# Designing a minibinder for a peptidase M15C domain

The target is a peptidase M15C domain-containing protein.

Target sequence: MINSRKIDDLLPVVQDKARKFLELCHENDIDILITSTYRDAESQNALYAQGRTQPGKIVTNAKAGESWHNHRCAFDVVPIVNGKACWDTKNPVWQTIGSLGKEAGLEWAGDWKRFKEFPHFQYTGGKTLAQLRNGERVA

Starting minibinder: QMTEEQFIQAIADLFEAFREGEPSPERIEEAIEILEEWIKEVADNPSLKAYFESQLEQLEEEQ

A model of the two together, with the target as the first chain:
């Protein structure tokens, strides 16, 4: 089972964009913690089982193949402010890193009209999750 | 007690399946209940609590 936080586990095109994003953040004096990258199918289903068929709290509504993380296309971050993870989305740092991610060629989930997820960045290459589950590739 | 790693996972994954299609009112209500429980469990981390509150607000606007 793989539940990675390493850029190396992203698709090569996504790795390039993630590294550019980190470079832009560094140039703006913003420290980034990468909290998630690739999750394999077994890891995703194990997380889905939490609070359902296994003990614990429910932590996801996505089964295997229903997450961009399962396809090496997404990563999550949190900015570090004064030595601490800053989860407060009202902090202006979030809009700054969202803009830097877009400059790096990533889609930022903080821009979505519905179901915004500020930590989440992705590159889809114009594909859907259903297309990827059906064997299509992003790159 | 949930670990910080489990909280990080919940932030990233809770809405992920919703984005692929229109969630049912039952799934939205379930997600609201999950977020309410998380907010209670992170009371000692103000920034993380603020994040879950913003997620909850989004779902309440869907009802």
């Amino acid at each position: 089972m793989i539940n990675s936080r390493k850029i190396d586990d992203l698709l090569p095109v996504v790795q390039d964009k993630a590294r550019k994003f980190l470079e832009l953040c560094h140039e703006n004096d913003i420290d980034i913690l990468i909290t998630s990258t690739y999750r394999d199918a077994e890891s995703q289903n194990a997380l889905y089982a939490q609070g359902r068929t296994q003990p614990g709290k429910i932590v996801t509504n996505a089964k295997a193949g229903e997450s961009w993380h399962n396809h090496r296309c997404a990563f999550d971050v949190v900015p570090i402010v004064n030595g601490k993870a800053c989860w407060d989305t009202k902090n202006p740092v979030w809009q700054t890193i969202g803009s830097l991610g877009k400059e790096a060629g990533l889609e930022w989930a903080g821009d979505w009209k519905r179901f915004k997820e500020f930590p989440h960045f992705q590159y889809t290459g114009g594909k859907t999750l259903a297309q990827l589950r059906n064997g299509e590739r992003v790159a | 007690q949930m670990t910080e790693e489990q909280f990080i996972q919940a932030i990233a994954d809770l809405f992920e399946a919703f984005r692929e299609g229109e969630p049912s009112p039952e799934r939205i209500e379930e997600a609201i209940e999950i977020l309410e429980e998380w907010i209670k469990e992170v009371a000692d981390n103000p920034s993380l609590k603020a994040y879950f509150e913003s997620q909850l607000e989004q779902l309440e606007e869907e009802q």

All structures and binding outcomes here come from computational prediction, not from experiment.

## The central pocket and the F115 patch

What does A12E/S54V/L59M do to the starting design? Binder A12 grazes target D76 and E117, binder S54 grazes target T89, and binder L59 rests on target F115.

Result: The mutant is predicted to be neutral, so the start remains the baseline. E12 hydrogen-bonds to target H69 and H120 but brings negative charge near D76 and E117, effects that may cancel. V54 and M59 keep the old contacts.

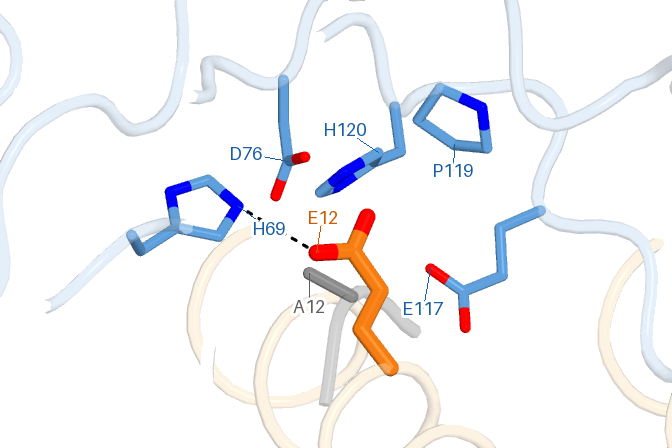
A12E near target H69, D76, E117 and H120, with the old side chain gray, the new one orange and target residues blue. Each close-up shows one of several predicted models, with close polar atoms joined by dashes; only those that persist from model to model count as bonds in the text.

How does E22R/E37Y/E62L fare? Binder E22 and E62 form salt bridges with target R114, and binder E37 with target K57.

Result: It is less likely to bind, by the model. R22 and Y37 find no stable partner, while L62 retains only a contact with target F115. Losing the charge pairs is a plausible cause.

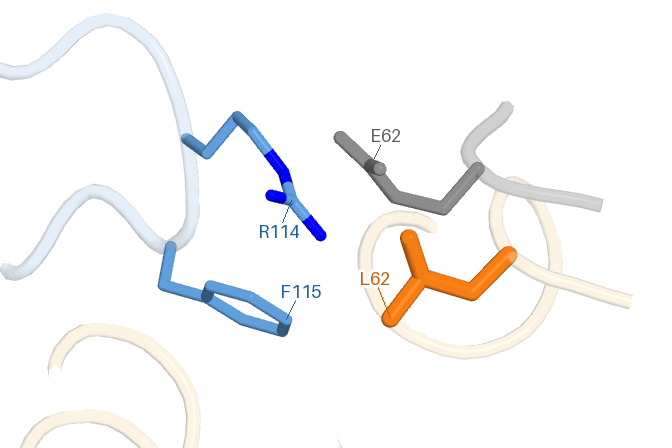
E62L beside target R114 and F115.

What about F18L alone? Binder F18 lies against target F115.

Result: The substitution is computed to be unfavorable. L18 still reaches F115, but probably covers its ring less well than another aromatic does. The salt bridge from binder E37 to target K57 also goes.

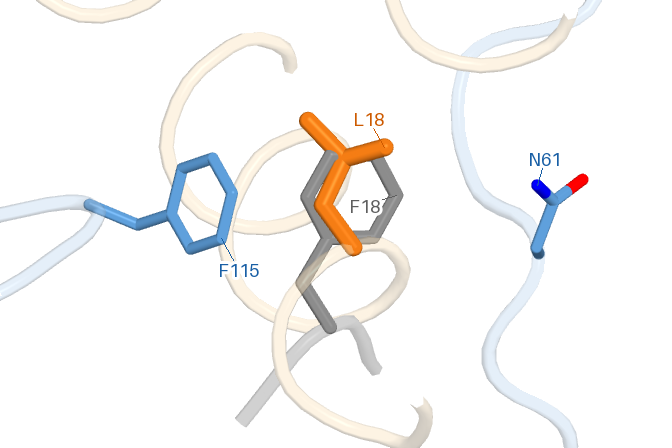
F18L with target N61 and F115.

And the combination M2L/A10N/F18L? Besides the F18 contact, this involves target V59, which binder M2 brushes and binder A10 sits against.

Result: The mutant is a poorer predicted binder. L2 and N10 both contact V59, and L18 stays on target F115. F18L could account for the decline, leaving the other substitutions' effects unclear.

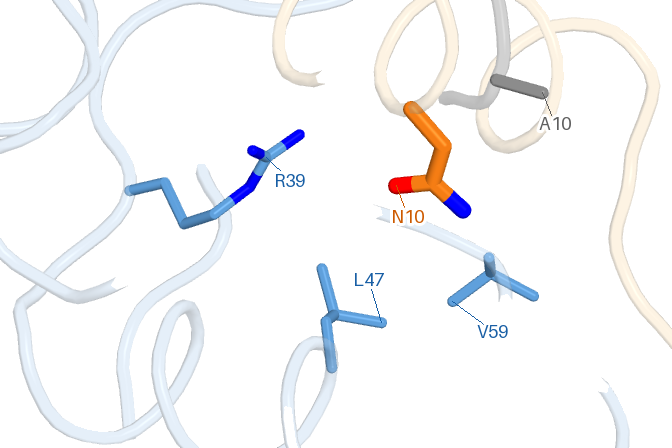
A10N near target R39, L47 and V59.

## Polar contacts around the rim

What happens with E5M/E30A/Q55R? Binder E5 pairs with target R5. Binder E30 skims target I58, and binder Q55 skims target K116 and E117.

Result: The set is predicted to be strongly deleterious. M5 lies along target R5 and T35 without a salt bridge, A30 loses contact, and R55 hydrogen-bonds to the target's K116 backbone. Binder S47 also leaves target W87. The lost charge pair may contribute, but it is not tested alone.

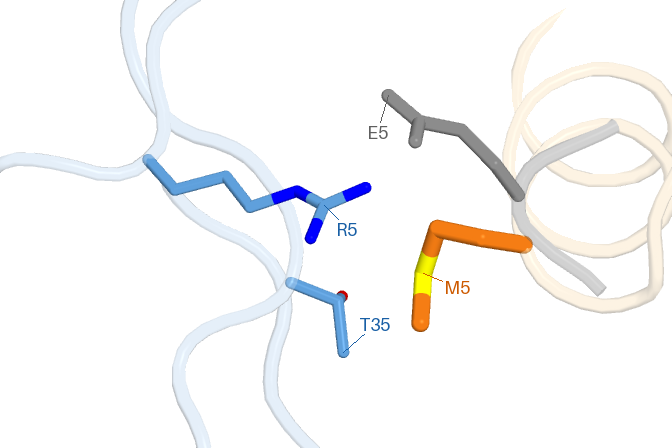
E5M beside target R5 and T35.

Does E30Q make a difference? Binder E30 has just that glancing contact with target I58.

Result: By the model, this mutant is less likely to bind. Q30 has no lasting target contact, and so small a change at the interface does not explain the decline.

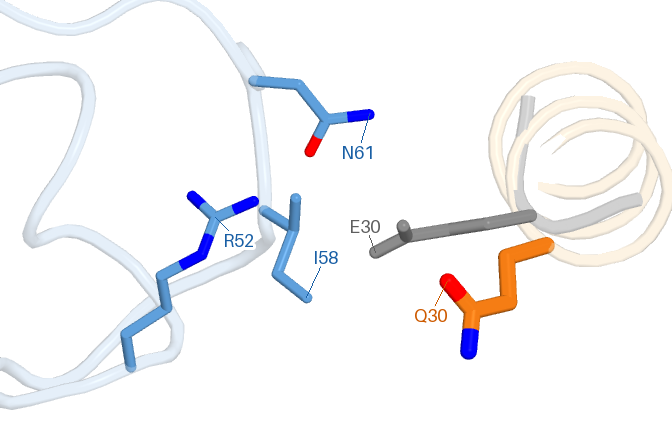
E30Q near target R52, I58 and N61.

## Helix 1 and its neighbors

What does R19L/E20K/I34L do? Binder R19 lies against target W112 and F115 and pairs with E117. Binder E20 touches target L129 and pairs with R133, though it sits near the acidic E66. Binder I34 grazes target I58.

Result: The mutant is predicted to be severely damaging. The model cannot place it reliably, so new contacts cannot be read. Removing one charge while reversing its neighbor may upset the match with the target.

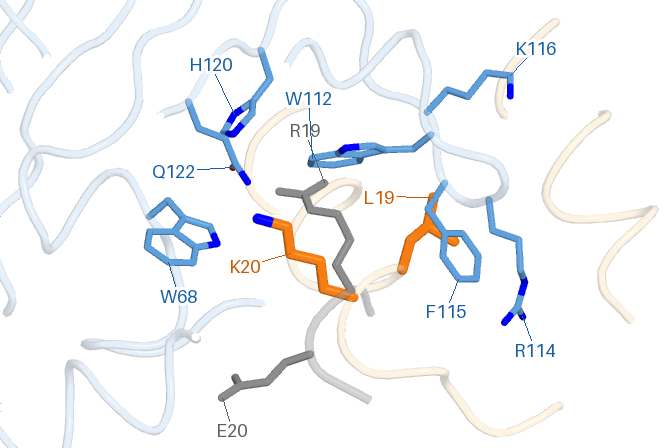
R19L and E20K, overlaid on the earlier design's pose, near target W68, W112 and F115.

How does A12I/F15M/R19H compare? Binder A12 only just reaches target D76 and E117, F15 contacts target F115 and E117, and R19 spans target W112, F115 and E117.

Result: It is a better predicted binder and becomes the baseline. I12 fits against target D76 and P119, M15 keeps the old partners, and H19 retains W112. Binder E16 also gains contact with W112, and binder E20 a hydrogen bond to target W68. Filling space at position 12 may help, though no substitution can be credited separately. The salt bridge from position 19 is evidently dispensable here.

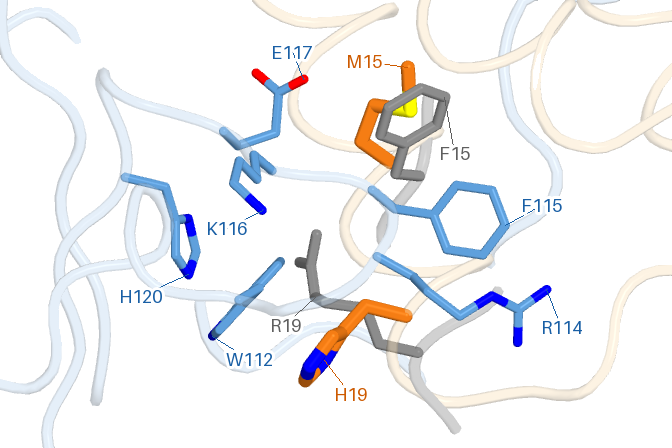
F15M and R19H among target W112, F115, E117 and H120.

What follows from F18S/P23T/L48D? Binder F18 now touches target N61 and F115, binder P23 also meets F115, and binder L48 leans on target W87.

Result: The combination is computed to be unfavorable. S18 keeps only F115, T23 loses contact, and D48 scarcely reaches W87. Polar side chains probably make poor covers for these aromatic rings.

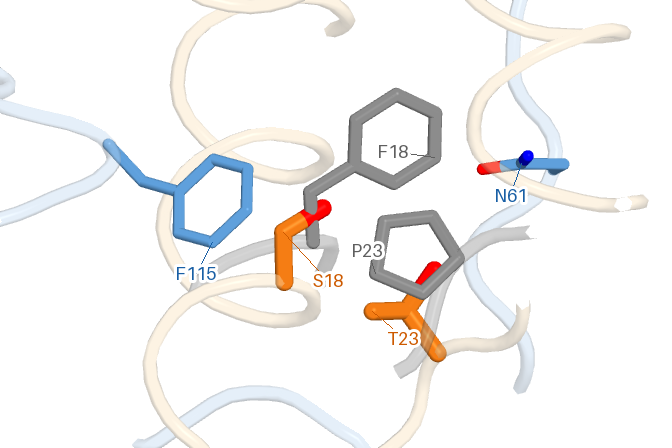
F18S and P23T beside target N61 and F115.

What about M2I/E16K/S54F? Binder M2 rests on target V59, and S54 brushes target T89. Binder E16 hydrogen-bonds to target S67 and the W68 backbone while touching W112.

Result: The mutant is predicted to be deleterious despite its new contacts. K16 pairs with target D76 and hydrogen-bonds to H69 and H120, and F54 reaches target T89, K116 and F118. However, I2 leaves V59, and the bonds to S67 and W68 vanish, which may matter more.

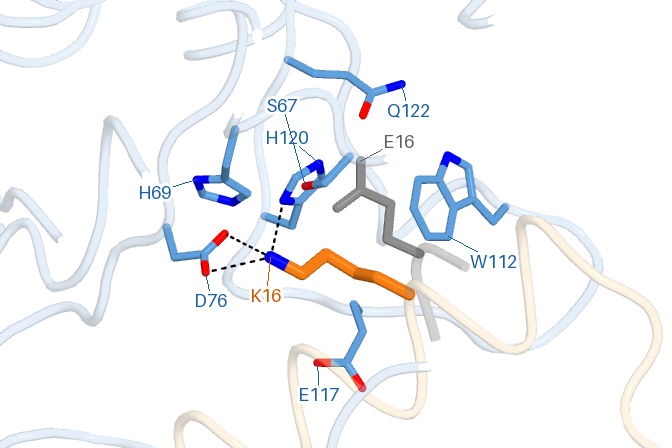
E16K among target S67, H69, D76, W112 and H120.

How does the model judge A10G/M15L/R27H? Binder A10 touches target V59, and M15 touches target F115 and E117. Binder R27 hydrogen-bonds to target N61 but lies near the positive R52.

Result: The set is predicted to be tolerated, with no clear gain, and is not carried forward. L15 keeps both partners, while G10 and H27 make only faint contact. The original interactions at 10 and 27 may contribute little.

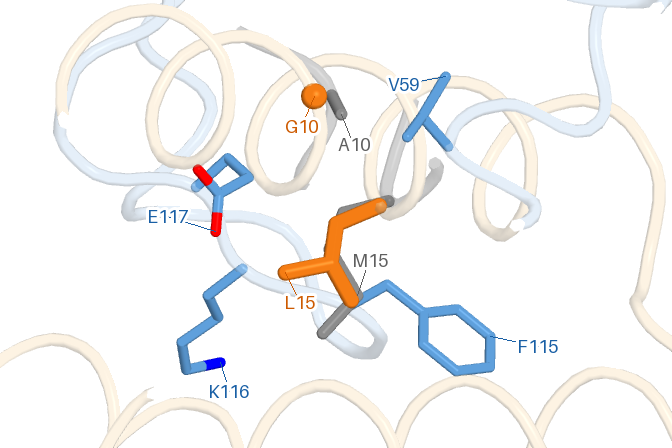
M15L and A10G with target V59, F115 and E117.

## The loops around target W87 and N61

What does M15I/W38Y/S47W do? Binder M15 contacts target F115 and E117, W38 contacts target V59, and S47 hydrogen-bonds to the target backbone at W87 and D88.

Result: This mutant is a much poorer predicted binder. I15 keeps its partners, and Y38 adds backbone hydrogen bonds at target I58 and V59. W47 lies against W87 and D88 without serine's hydrogen bonds, and binder Y51 loses W87. Bulk at 47 may disturb a close fit.

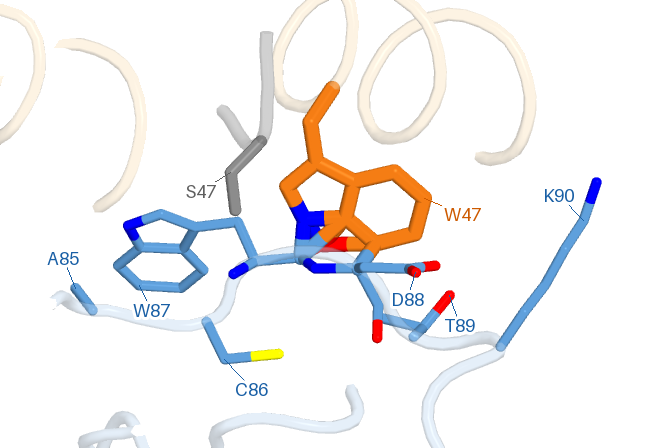
S47W against the target loop from A85 to K90.

What happens with A17Y alone? Binder A17 sits against target N61 and A62.

Result: The substitution is predicted to be beneficial and joins the baseline. Y17 has the same partners, and its ring probably covers more of their surface. Binder D13 also no longer sits close to the like charge of target D76.

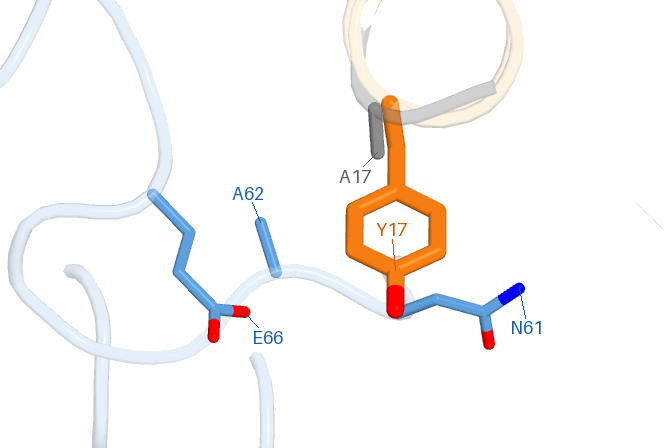
A17Y beside target N61, A62 and E66.

How does I8V/R27A/E37R fare? Binder I8 rests on target W87, binder R27 now only skims target N61, and binder E37 has no persistent partner in this baseline.

Result: The mutant is more likely to bind, by the model, and becomes the baseline. V8 keeps W87, neither A27 nor R37 holds a target contact, and binder W38 gains one with target K57. These modest shifts do not clearly explain the improvement.

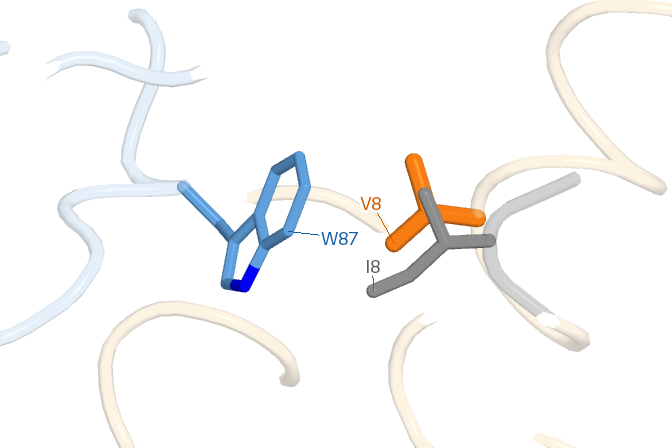
I8V against target W87.

## Hydrogen bonds and the edge at target K57

What comes of E16Q/S47Q/Q58M? Binder E16 bonds to target S67 and the W68 backbone. Binder S47 bonds to the target backbone at A85, W87 and D88, and binder Q58 to that of F115 and K116.

Result: The set is computed to be highly unfavorable. Q16 preserves its hydrogen bonds and adds one to the target's E66 backbone, but Q47 bonds only to W87. M58 stays against F115 and K116 without hydrogen bonding. The losses at 47 and 58, or the missing charge at 16, could be responsible.

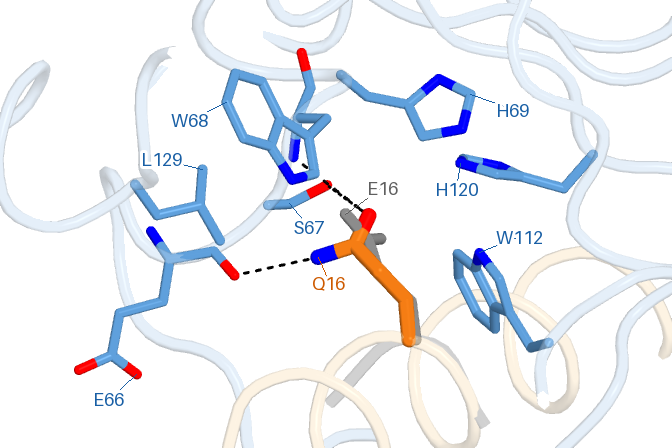
E16Q among target E66, S67, W68 and W112.

What does F7T do by itself? Binder F7 lies against target K57.

Result: It is predicted to be deleterious. T7 loses contact, and K57 also parts from binder M2, W38 and E41. The ring probably helps hold the lysine where these residues can reach it.

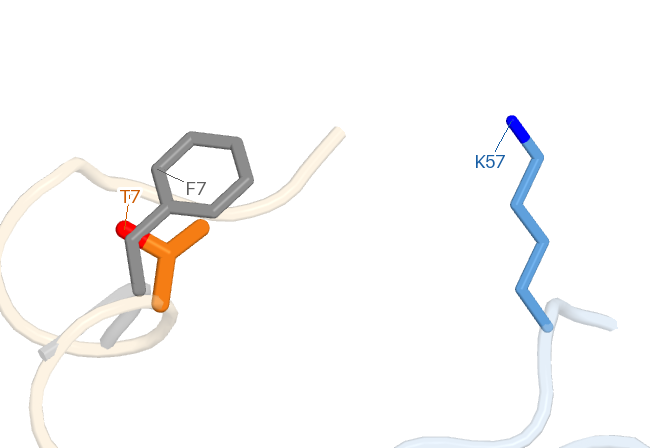
F7T beside target K57.

What about E5N/E16L/L48Q? Binder E5 pairs with target R5, E16 bonds to target S67 and W68, and L48 rests on target W87.

Result: The mutant is far less likely to bind, by the model, and no dependable binding arrangement emerges. Removing a salt bridge, side-chain hydrogen bonding and a hydrophobic contact together probably leaves too little to anchor it.

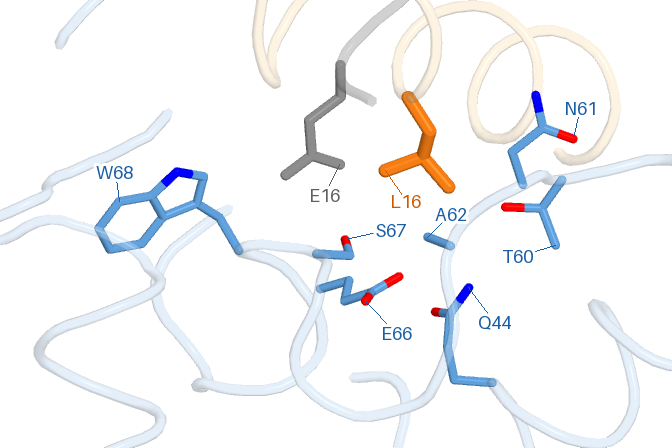
E16L, overlaid on the earlier design's pose, near target E66, S67 and W68.

## What the target favors

The best design carries I8V/A12I/F15M/A17Y/R19H/R27A/E37R. It is a much better predicted binder than the start, with a confidently modelled interface.

Final sequence: QMTEEQFVQAIIDLMEYFHEGEPSPEAIEEAIEILERWIKEVADNPSLKAYFESQLEQLEEEQ

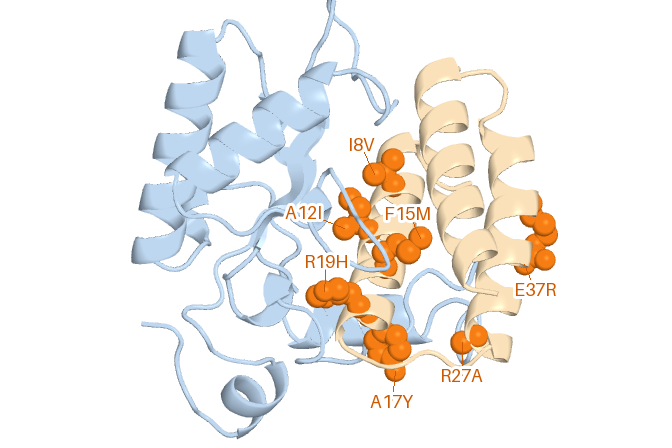
The final complex, with the target pale blue, the binder pale orange and side chains that differ from the start as orange spheres.

The predictions favor aromatic rings on binder helix 1: F7 against target K57, Y17 against target N61 and A62, and F18 against target F115. Single substitutions support each. With less direct evidence, they favor nonpolar side chains elsewhere: binder I12 by target P119, methionine or leucine at 15 and P23 by target F115, and V8 and L48 on target W87. Binder H19 suits target W112.

The favored polar contacts are binder E16 with target S67 and W68, and the small S47 and polar Q58 with the target backbone. Binder E5 pairs with target R5, and binder E22 and E62 with target R114. These were changed only in combinations, so their individual weights are uncertain.

The predictions argue against shrinking the rings at 7 and 18, enlarging 47, replacing E16 or stripping those salt bridges. Even the peripheral E30 is best kept, and new contacts do not reliably make up for lost ones.